Target, a BlaI family transcriptional regulator from an Acidobacteriota bacterium: MNRKDLHELTDLQIAIMQEVWSRGTASVTDVHDALLDKTGLAKKTIGTMMTRLEKQGFLAHYADGREFIYEPTVTRYEVGRAKMRNVLDHLFGGSLPALVSHALEAKDIAPGDVERVRSLISDWEKRGKKERK

Starting antibody Fv: VH: EVQLQESGPSLVKPSQTLSLTCSVTGDSITKYNWSWIRKFPGNKLEYMGYIDSKGDTYYHPSLKSRISITRDTSKNQYYLQLNSVTTEDTATYYCARWNMRYWGQGTSVTVSS VL: DIVLTQSPATLSVTPGDSVSLSCRASQSIENGLHWYQQKSHESPRLLIKYATNSVSGIPSRFSGSGSGTDFTLSINSVETEDFGMYFCQQAYTPTRTFGGGTKLEIK

Predicted complex (target, then binder):
Amino acid sequence: MNRKDLHELTDLQIAIMQEVWSRGTASVTDVHDALLDKTGLAKKTIGTMMTRLEKQGFLAHYADGREFIYEPTVTRYEVGRAKMRNVLDHLFGGSLPALVSHALEAKDIAPGDVERVRSLISDWEKRGKKERK
Amino acid sequence: EVQLQESGPSLVKPSQTLSLTCSVTGDSITKYNWSWIRKFPGNKLEYMGYIDSKGDTYYHPSLKSRISITRDTSKNQYYLQLNSVTTEDTATYYCARWNMRYWGQGTSVTVSS
Amino acid sequence: DIVLTQSPATLSVTPGDSVSLSCRASQSIENGLHWYQQKSHESPRLLIKYATNSVSGIPSRFSGSGSGTDFTLSINSVETEDFGMYFCQQAYTPTRTFGGGTKLEIK
């Protein structure tokens, strides 16, 4: 929330963070092995990127024997919110209805997704009424 | 190994500011995020907020108007200030590293006239 | 705001029993749930991180399962030192909300 740089993570940096978030903690070897097929990057390159993410304040590490074990210092939620906010503001003029309309035009909307989204909106409205009381 | 220790007054009068110190040994506070948590009578825990490796802060919304978390990197310490306390702020206060692996032993604070 | 509801509030058992403690989130928090034990006059102790991950130094009789909204802490064959309070905490948003706790006590 105080971090304005959260939306600036590159796709490759997010791929690294996703491996760390999904595992809770990860070594450089863990991330390298998980991303090798997608990226082809050497372990040393992954290690350099994780060190950079640490310097930027997205990761921290501790030693476990001979390895550094990394853990996230930002949440997937915070990064996702920042990315979504950036798209909303810069591509949709801050209009949530415009963003939702665009998403609803997707060709691969699953049969149950619209009903699930309706339920999410309903739940959100119910929570708003409770908090006002 | 990383160790944390809270210090500060055990008694504070209503309307005053509660000020606590967390002293950290075993690592630099500039390399991670550092938290304050409190436990009320009745065993309810509240996450109060944290200071990150760059010195930026997050505060629980219910405390945002009264709370300040700061640090002194030369002393390897970080601090809690809670303004305008009431008896409802009576609690045991803990400092902890953000990954919750390392906690201080806690300091009991009573807010009473 | 994310609310964590822990159940039961109190669980009375005999040493040797196997037990399960429940934590339910008001919305999906993915794997972002931690479990803690707190005994009288002690600081909280992290037992399980990210729903299922073991923590170094925690006995293997403690395990976590679940994702999304429903989470379980399991204790296989409760030992006498296990009695005390158990808390869940969401680590999905920066608010990092705690549940209300479950007291594990001797029957």

The site centres on target residues Glu71 to Glu78, which run from a strand through a loop into a helix. The heavy chain meets Glu71, Thr73 and the amino terminus, while the light chain covers Trp21 to Gly24 and Thr75 to Glu78. Binder residues are marked heavy or light, and unmarked residues belong to the target. Numbering is sequential along each chain rather than by an antibody scheme. All structures and verdicts here come from computed predictions, not measurements.

## Candidate 1: light 94

The change is light Pro94 to Arg, in CDR-L3, where the proline packs against target Tyr77 and Glu78. Affinity is estimated to be far lower than that of the starting design, which remains the working design. No reliable bound structure emerges. Arginine could in principle pair with Glu78, but the loop as it stands seems unable to accommodate it.

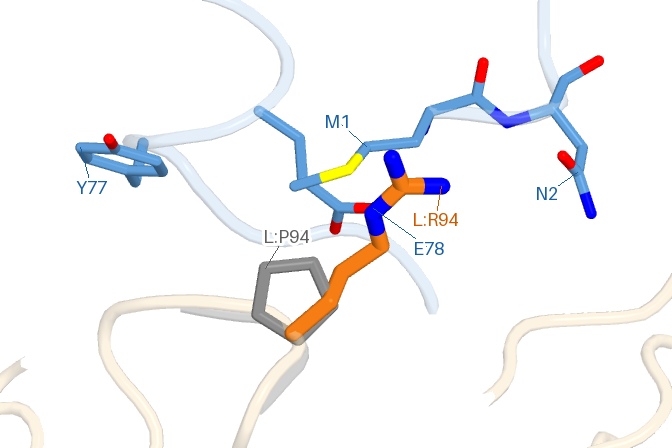
Light Pro94 to Arg, overlaid on the earlier pose near Asn2, Tyr77 and Glu78, with the old side chain gray, the new one orange and target residues blue. Each close-up shows one of several predicted models, with close polar atoms joined by dashes; only those that persist from model to model count as bonds in the text.

## Candidate 2: light 50

Light Tyr50 to Phe removes the hydroxyl from a CDR-L2 ring that rests on target Gly24. Binding is expected to be greatly diminished, and the change is dropped. The complex cannot be placed with confidence. The hydroxyl has no evident hydrogen bond to the target, so the contacts do not explain the loss.

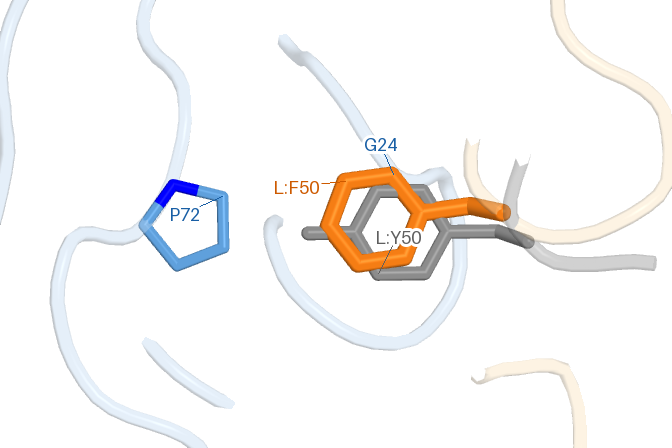
Light Tyr50 to Phe, with target Gly24 and Pro72.

## Candidate 3: heavy 53

Heavy Ser53 to Thr adds a methyl group to a CDR-H2 residue that only grazes target Gly57. The binding outlook is likely neutral, and serine stays. Threonine also just brushes Gly57, probably because it reaches little farther. Elsewhere, heavy Arg97 gains a salt bridge to Glu71 and light Tyr92 loses its backbone hydrogen bond to Thr75.

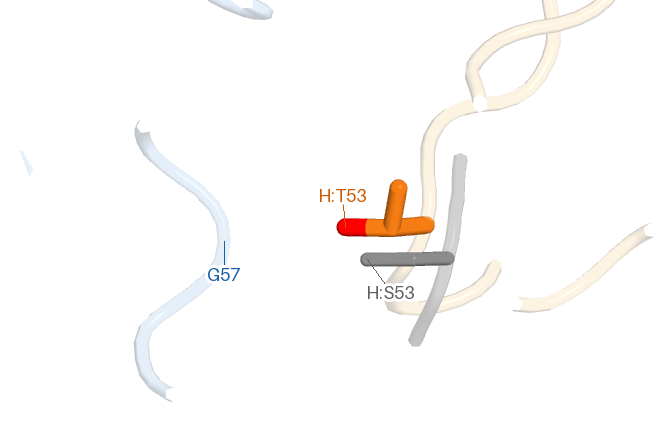
Heavy Ser53 to Thr, with target Gly57.

## Candidate 4: heavy 52

Heavy Asp52 to Leu replaces a CDR-H2 carboxylate that forms a salt bridge with target Arg3. The predicted effect on binding is strongly unfavorable, so aspartate is kept. No dependable pose is found. A bulkier, nonpolar side chain may sit poorly beside the charged amino-terminal segment.

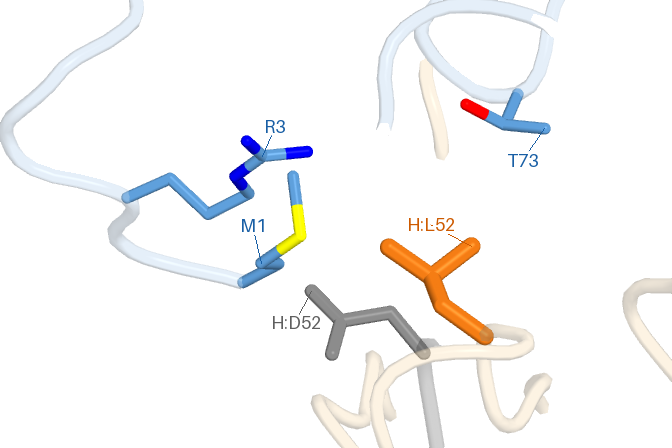
Heavy Asp52 to Leu, with target Met1, Arg3 and Thr73.

## Candidate 5: heavy 32 and 33, light 30

This candidate combines heavy Tyr32 to Phe, heavy Asn33 to Gln and light Glu30 to Val. In CDR-H1, the tyrosine packs on target Ala60, Glu71 and Thr73 and hydrogen-bonds to Glu71, while the asparagine bonds to the Thr73 backbone. The CDR-L1 glutamate packs and pairs with Arg76.

Estimated affinity falls far below that of the working design, and none of the changes is kept. The binding mode becomes uncertain. Each change alters a polar contact, so the loss cannot be assigned to any one.

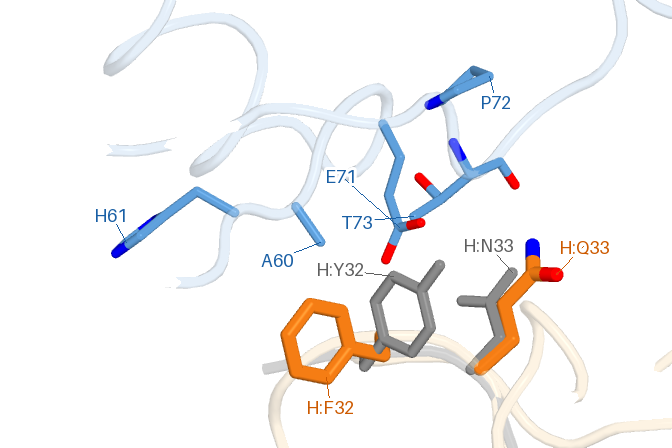
Heavy Tyr32 to Phe and Asn33 to Gln, overlaid on the earlier pose near Ala60, Glu71 and Thr73.

## Candidate 6: heavy 53

Heavy Ser53 to Met lengthens the side chain that skims target Gly57. Binding is expected to improve, and this becomes the working design. Methionine packs on Gly57, and heavy Asp56 now meets Arg3, although light Tyr92 loses contact with Thr75 and Tyr77. Glycine leaves its backbone exposed, and a long, flexible side chain can plausibly cover a surface that serine and threonine hardly reach.

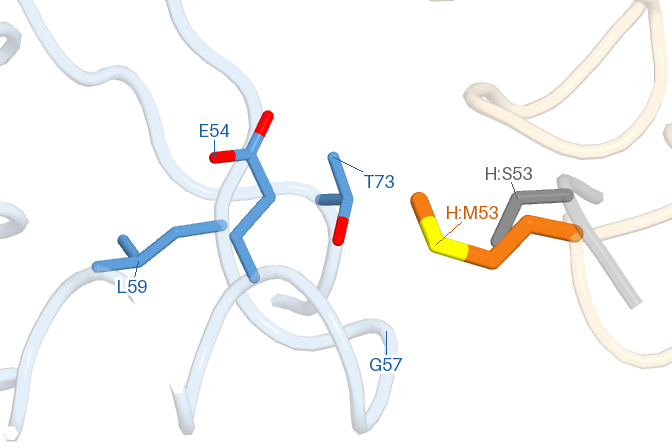
Heavy Ser53 to Met, with target Glu54, Gly57, Leu59 and Thr73.

## Candidate 7: light 94

Light Pro94 to Arg is now made alongside heavy Met53, again replacing the proline that lies against target Tyr77 and Glu78. The predicted binding outlook is strongly negative, and the working design stands. Again there is no trustworthy pose, suggesting that the distant methionine does nothing to help CDR-L3 accept arginine.

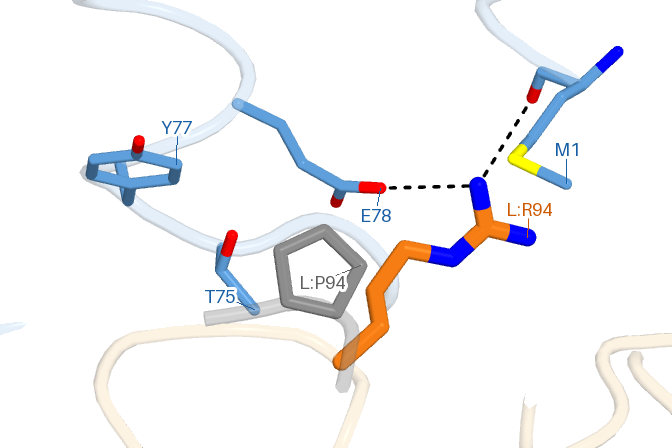
Light Pro94 to Arg, with target Met1, Thr75, Tyr77 and Glu78.

## Candidate 8: heavy 32, light 94 and 96

The changes are heavy Tyr32 to Met, light Pro94 to Arg and light Arg96 to Phe. The tyrosine packs on target Ala60 and Thr73 and hydrogen-bonds to Glu71, the proline touches Tyr77 and Glu78, and the arginine has no lasting target contact. The computed effect on binding is strongly favorable, and all three enter the working design.

Heavy Met32 packs on Glu71 and Thr73. Light Arg94 packs and hydrogen-bonds with Asn2 and Glu78, the latter through a backbone bond, and light Phe96 grazes Thr75. Heavy Arg97 pairs with Glu71, heavy Trp98 reaches Val74 and light Asn31 bonds to Arg76, while heavy Asp52 lets go of Arg3 and heavy Tyr50 of Glu78.

The arginine that fares badly alone is therefore accepted in company. Removing light Arg96 may relieve crowding of positive charge in CDR-L3, but no variant separates this from the effect of heavy Met32.

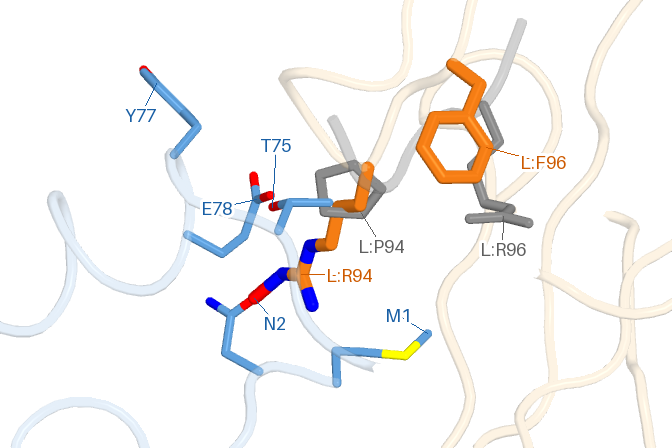
Light Pro94 to Arg and Arg96 to Phe, with target Asn2, Thr75, Tyr77 and Glu78.

## Candidate 9: heavy 59

Heavy Tyr59 to Phe alters a CDR-H2 residue in marginal contact with target Met1. Affinity is estimated to be close to that of the working design, which keeps its tyrosine. Phenylalanine makes no persistent contact, and the original touch was probably too slight to matter.

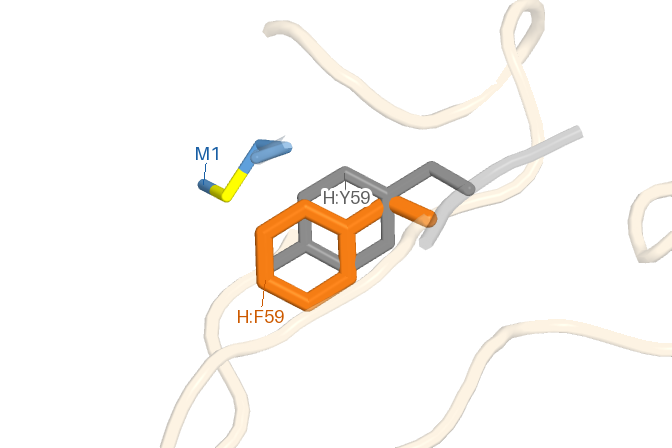
Heavy Tyr59 to Phe, with target Met1.

## Candidate 10: light 92

Light Tyr92 to Met replaces a CDR-L3 ring that packs on target Tyr77. Binding is expected to be essentially unaltered, and the change is not adopted. Methionine packs on Arg76 and Tyr77, with backbone hydrogen bonds to Thr75 and Tyr77. However, heavy Lys54 loses its salt bridge to Asp5 and light Asn31 its bond to Trp21, so gains and losses may cancel.

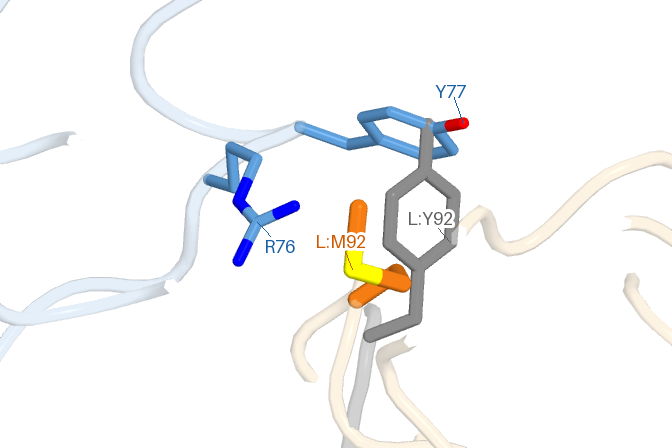
Light Tyr92 to Met, with target Arg76 and Tyr77.

## Candidate 11: heavy 98

Heavy Trp98 to Tyr shrinks the CDR-H3 ring lying across target Thr73, Val74 and Thr75. The outlook for binding is likely neutral, and tryptophan remains. Tyrosine packs only on Thr73 but also hydrogen-bonds to its backbone, and light Arg94 gains a salt bridge to Glu78. The full breadth of the indole appears dispensable.

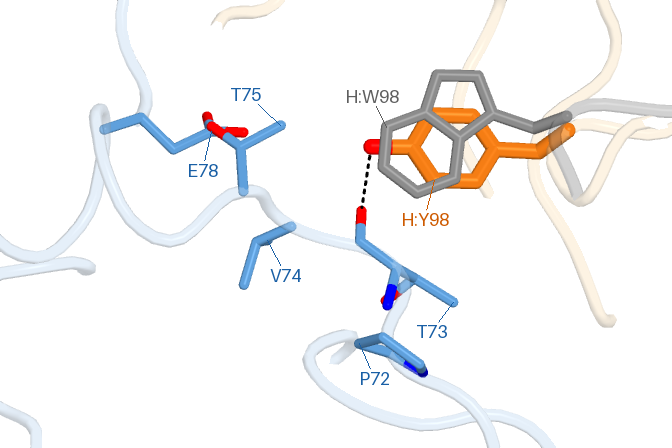
Heavy Trp98 to Tyr, with target Pro72 to Thr75 and Glu78.

## Candidate 12: heavy 98

Heavy Trp98 to Phe puts a wholly nonpolar ring at the same contact with target Thr73 to Thr75. The predicted effect on binding is neutral, leaving the working design as it is. Phenylalanine packs on Thr73 without a hydrogen bond. Since all three aromatics perform similarly, a ring against Thr73 may be enough.

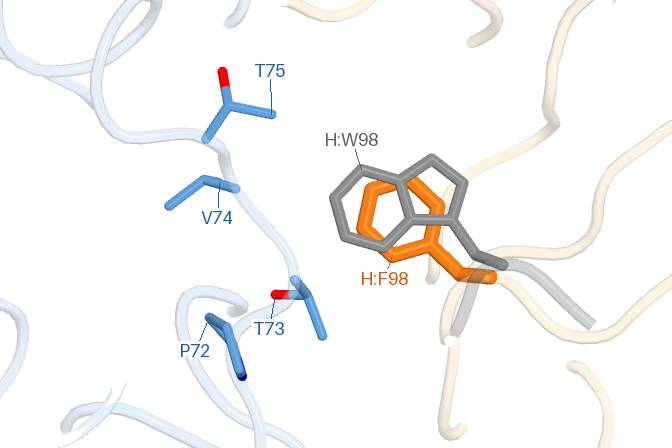
Heavy Trp98 to Phe, with target Pro72 to Thr75.

## Candidate 13: light 49, 92 and 96

Light Lys49 to Leu, in the framework, accompanies light Tyr92 to Phe and light Phe96 to Tyr. The lysine grazes target Thr25, the tyrosine packs on Tyr77, and the phenylalanine brushes Thr75. Estimated affinity is lower than that of the working design, and the set is discarded.

Leucine packs on Gly24, and both new rings retain their predecessors' contacts. Light Asn31 loses its bond to Trp21, and light Arg94 trades its backbone bond to Glu78 for a salt bridge. Both shifts also occur in neutral candidate 10, so the cause remains unclear.

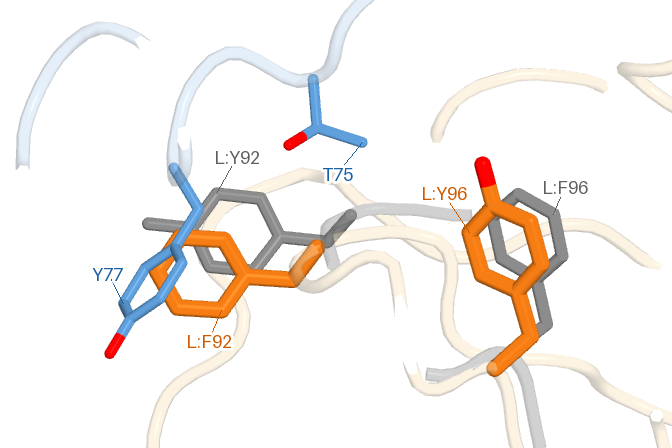
Light Tyr92 to Phe and Phe96 to Tyr, with target Thr75 and Tyr77.

## Candidate 14: heavy 59, light 31 and 92

The changes are heavy Tyr59 to Ala, light Asn31 to Ser and light Tyr92 to Leu. The tyrosines respectively skim target Met1 and pack on Tyr77, while the CDR-L1 asparagine hydrogen-bonds to Arg76 and the backbones of Trp21 and Ser22. Binding is expected to be diminished, so the working design is retained.

Alanine and serine make no stable target contact, and leucine only brushes Thr75 and Tyr77. Serine is plausibly too short to span the asparagine's partners, though the poorer packing of leucine could matter as well.

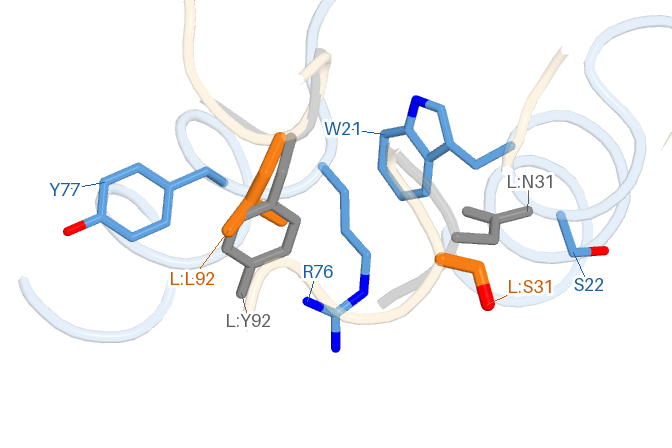
Light Tyr92 to Leu and Asn31 to Ser, with target Trp21, Ser22, Arg76 and Tyr77.

## Candidate 15: light 30

Light Glu30 to Phe exchanges a salt bridge with target Arg76 for an aromatic side chain. The predicted binding outlook is positive, and the change joins the working design. Phenylalanine packs on Arg76, as light Tyr92 now does too. A ring can lie along arginine's aliphatic stem or flat guanidinium group, which may be worth more than an exposed ion pair. Light Arg94 also pairs with Glu78, but that bridge appears in neutral and poorer candidates too.

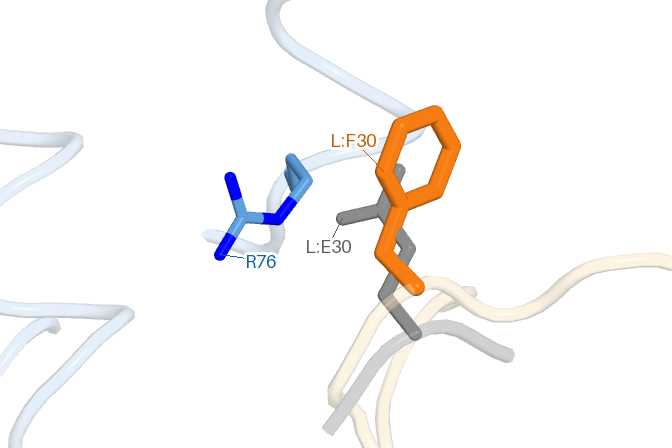
Light Glu30 to Phe, with target Arg76.

## The resulting design

Candidate 15 is the best overall, with a confidently modelled interface and far better predicted binding than the start. It carries heavy Met32 and Met53 and light Phe30, Arg94 and Phe96.

Final sequence: VH: EVQLQESGPSLVKPSQTLSLTCSVTGDSITKMNWSWIRKFPGNKLEYMGYIDMKGDTYYHPSLKSRISITRDTSKNQYYLQLNSVTTEDTATYYCARWNMRYWGQGTSVTVSS VL: DIVLTQSPATLSVTPGDSVSLSCRASQSIFNGLHWYQQKSHESPRLLIKYATNSVSGIPSRFSGSGSGTDFTLSINSVETEDFGMYFCQQAYTRTFTFGGGTKLEIK

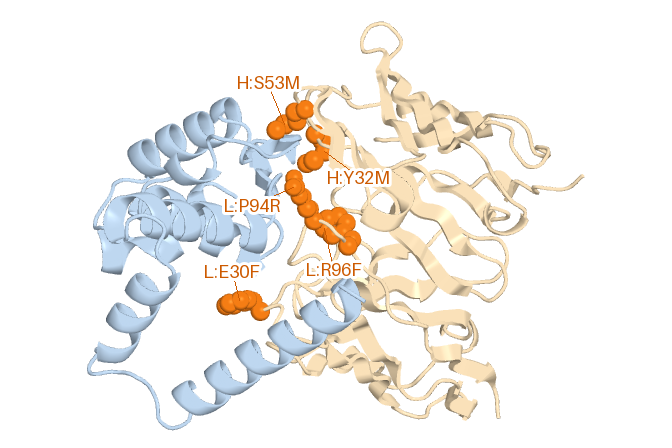
The final complex, with the target pale blue, the binder pale orange and side chains that differ from the start as orange spheres.

The predictions favor close coverage of target Glu71 to Glu78. On the heavy chain, Arg97 and Asn99 supply polar partners for Glu71, and Asn33 bonds to the Thr73 backbone. Met32 and an aromatic at heavy 98 pack on Thr73, while a long nonpolar side chain at heavy 53 reaches Gly57.

On the light chain, they favor an aromatic at 30 against Arg76, asparagine at 31 linking Arg76 to the backbone of Trp21 and Ser22, and tyrosine or methionine at 92 against Tyr77. Light Arg94 suits Asn2 and Glu78, but is favored only together with light Phe96 and heavy Met32.

They disfavor light Arg94 introduced alone, phenylalanine at light 50 and leucine at heavy 52. More tentatively, since these were tested only in combination, they argue against shortening light Asn31 or lengthening heavy Asn33.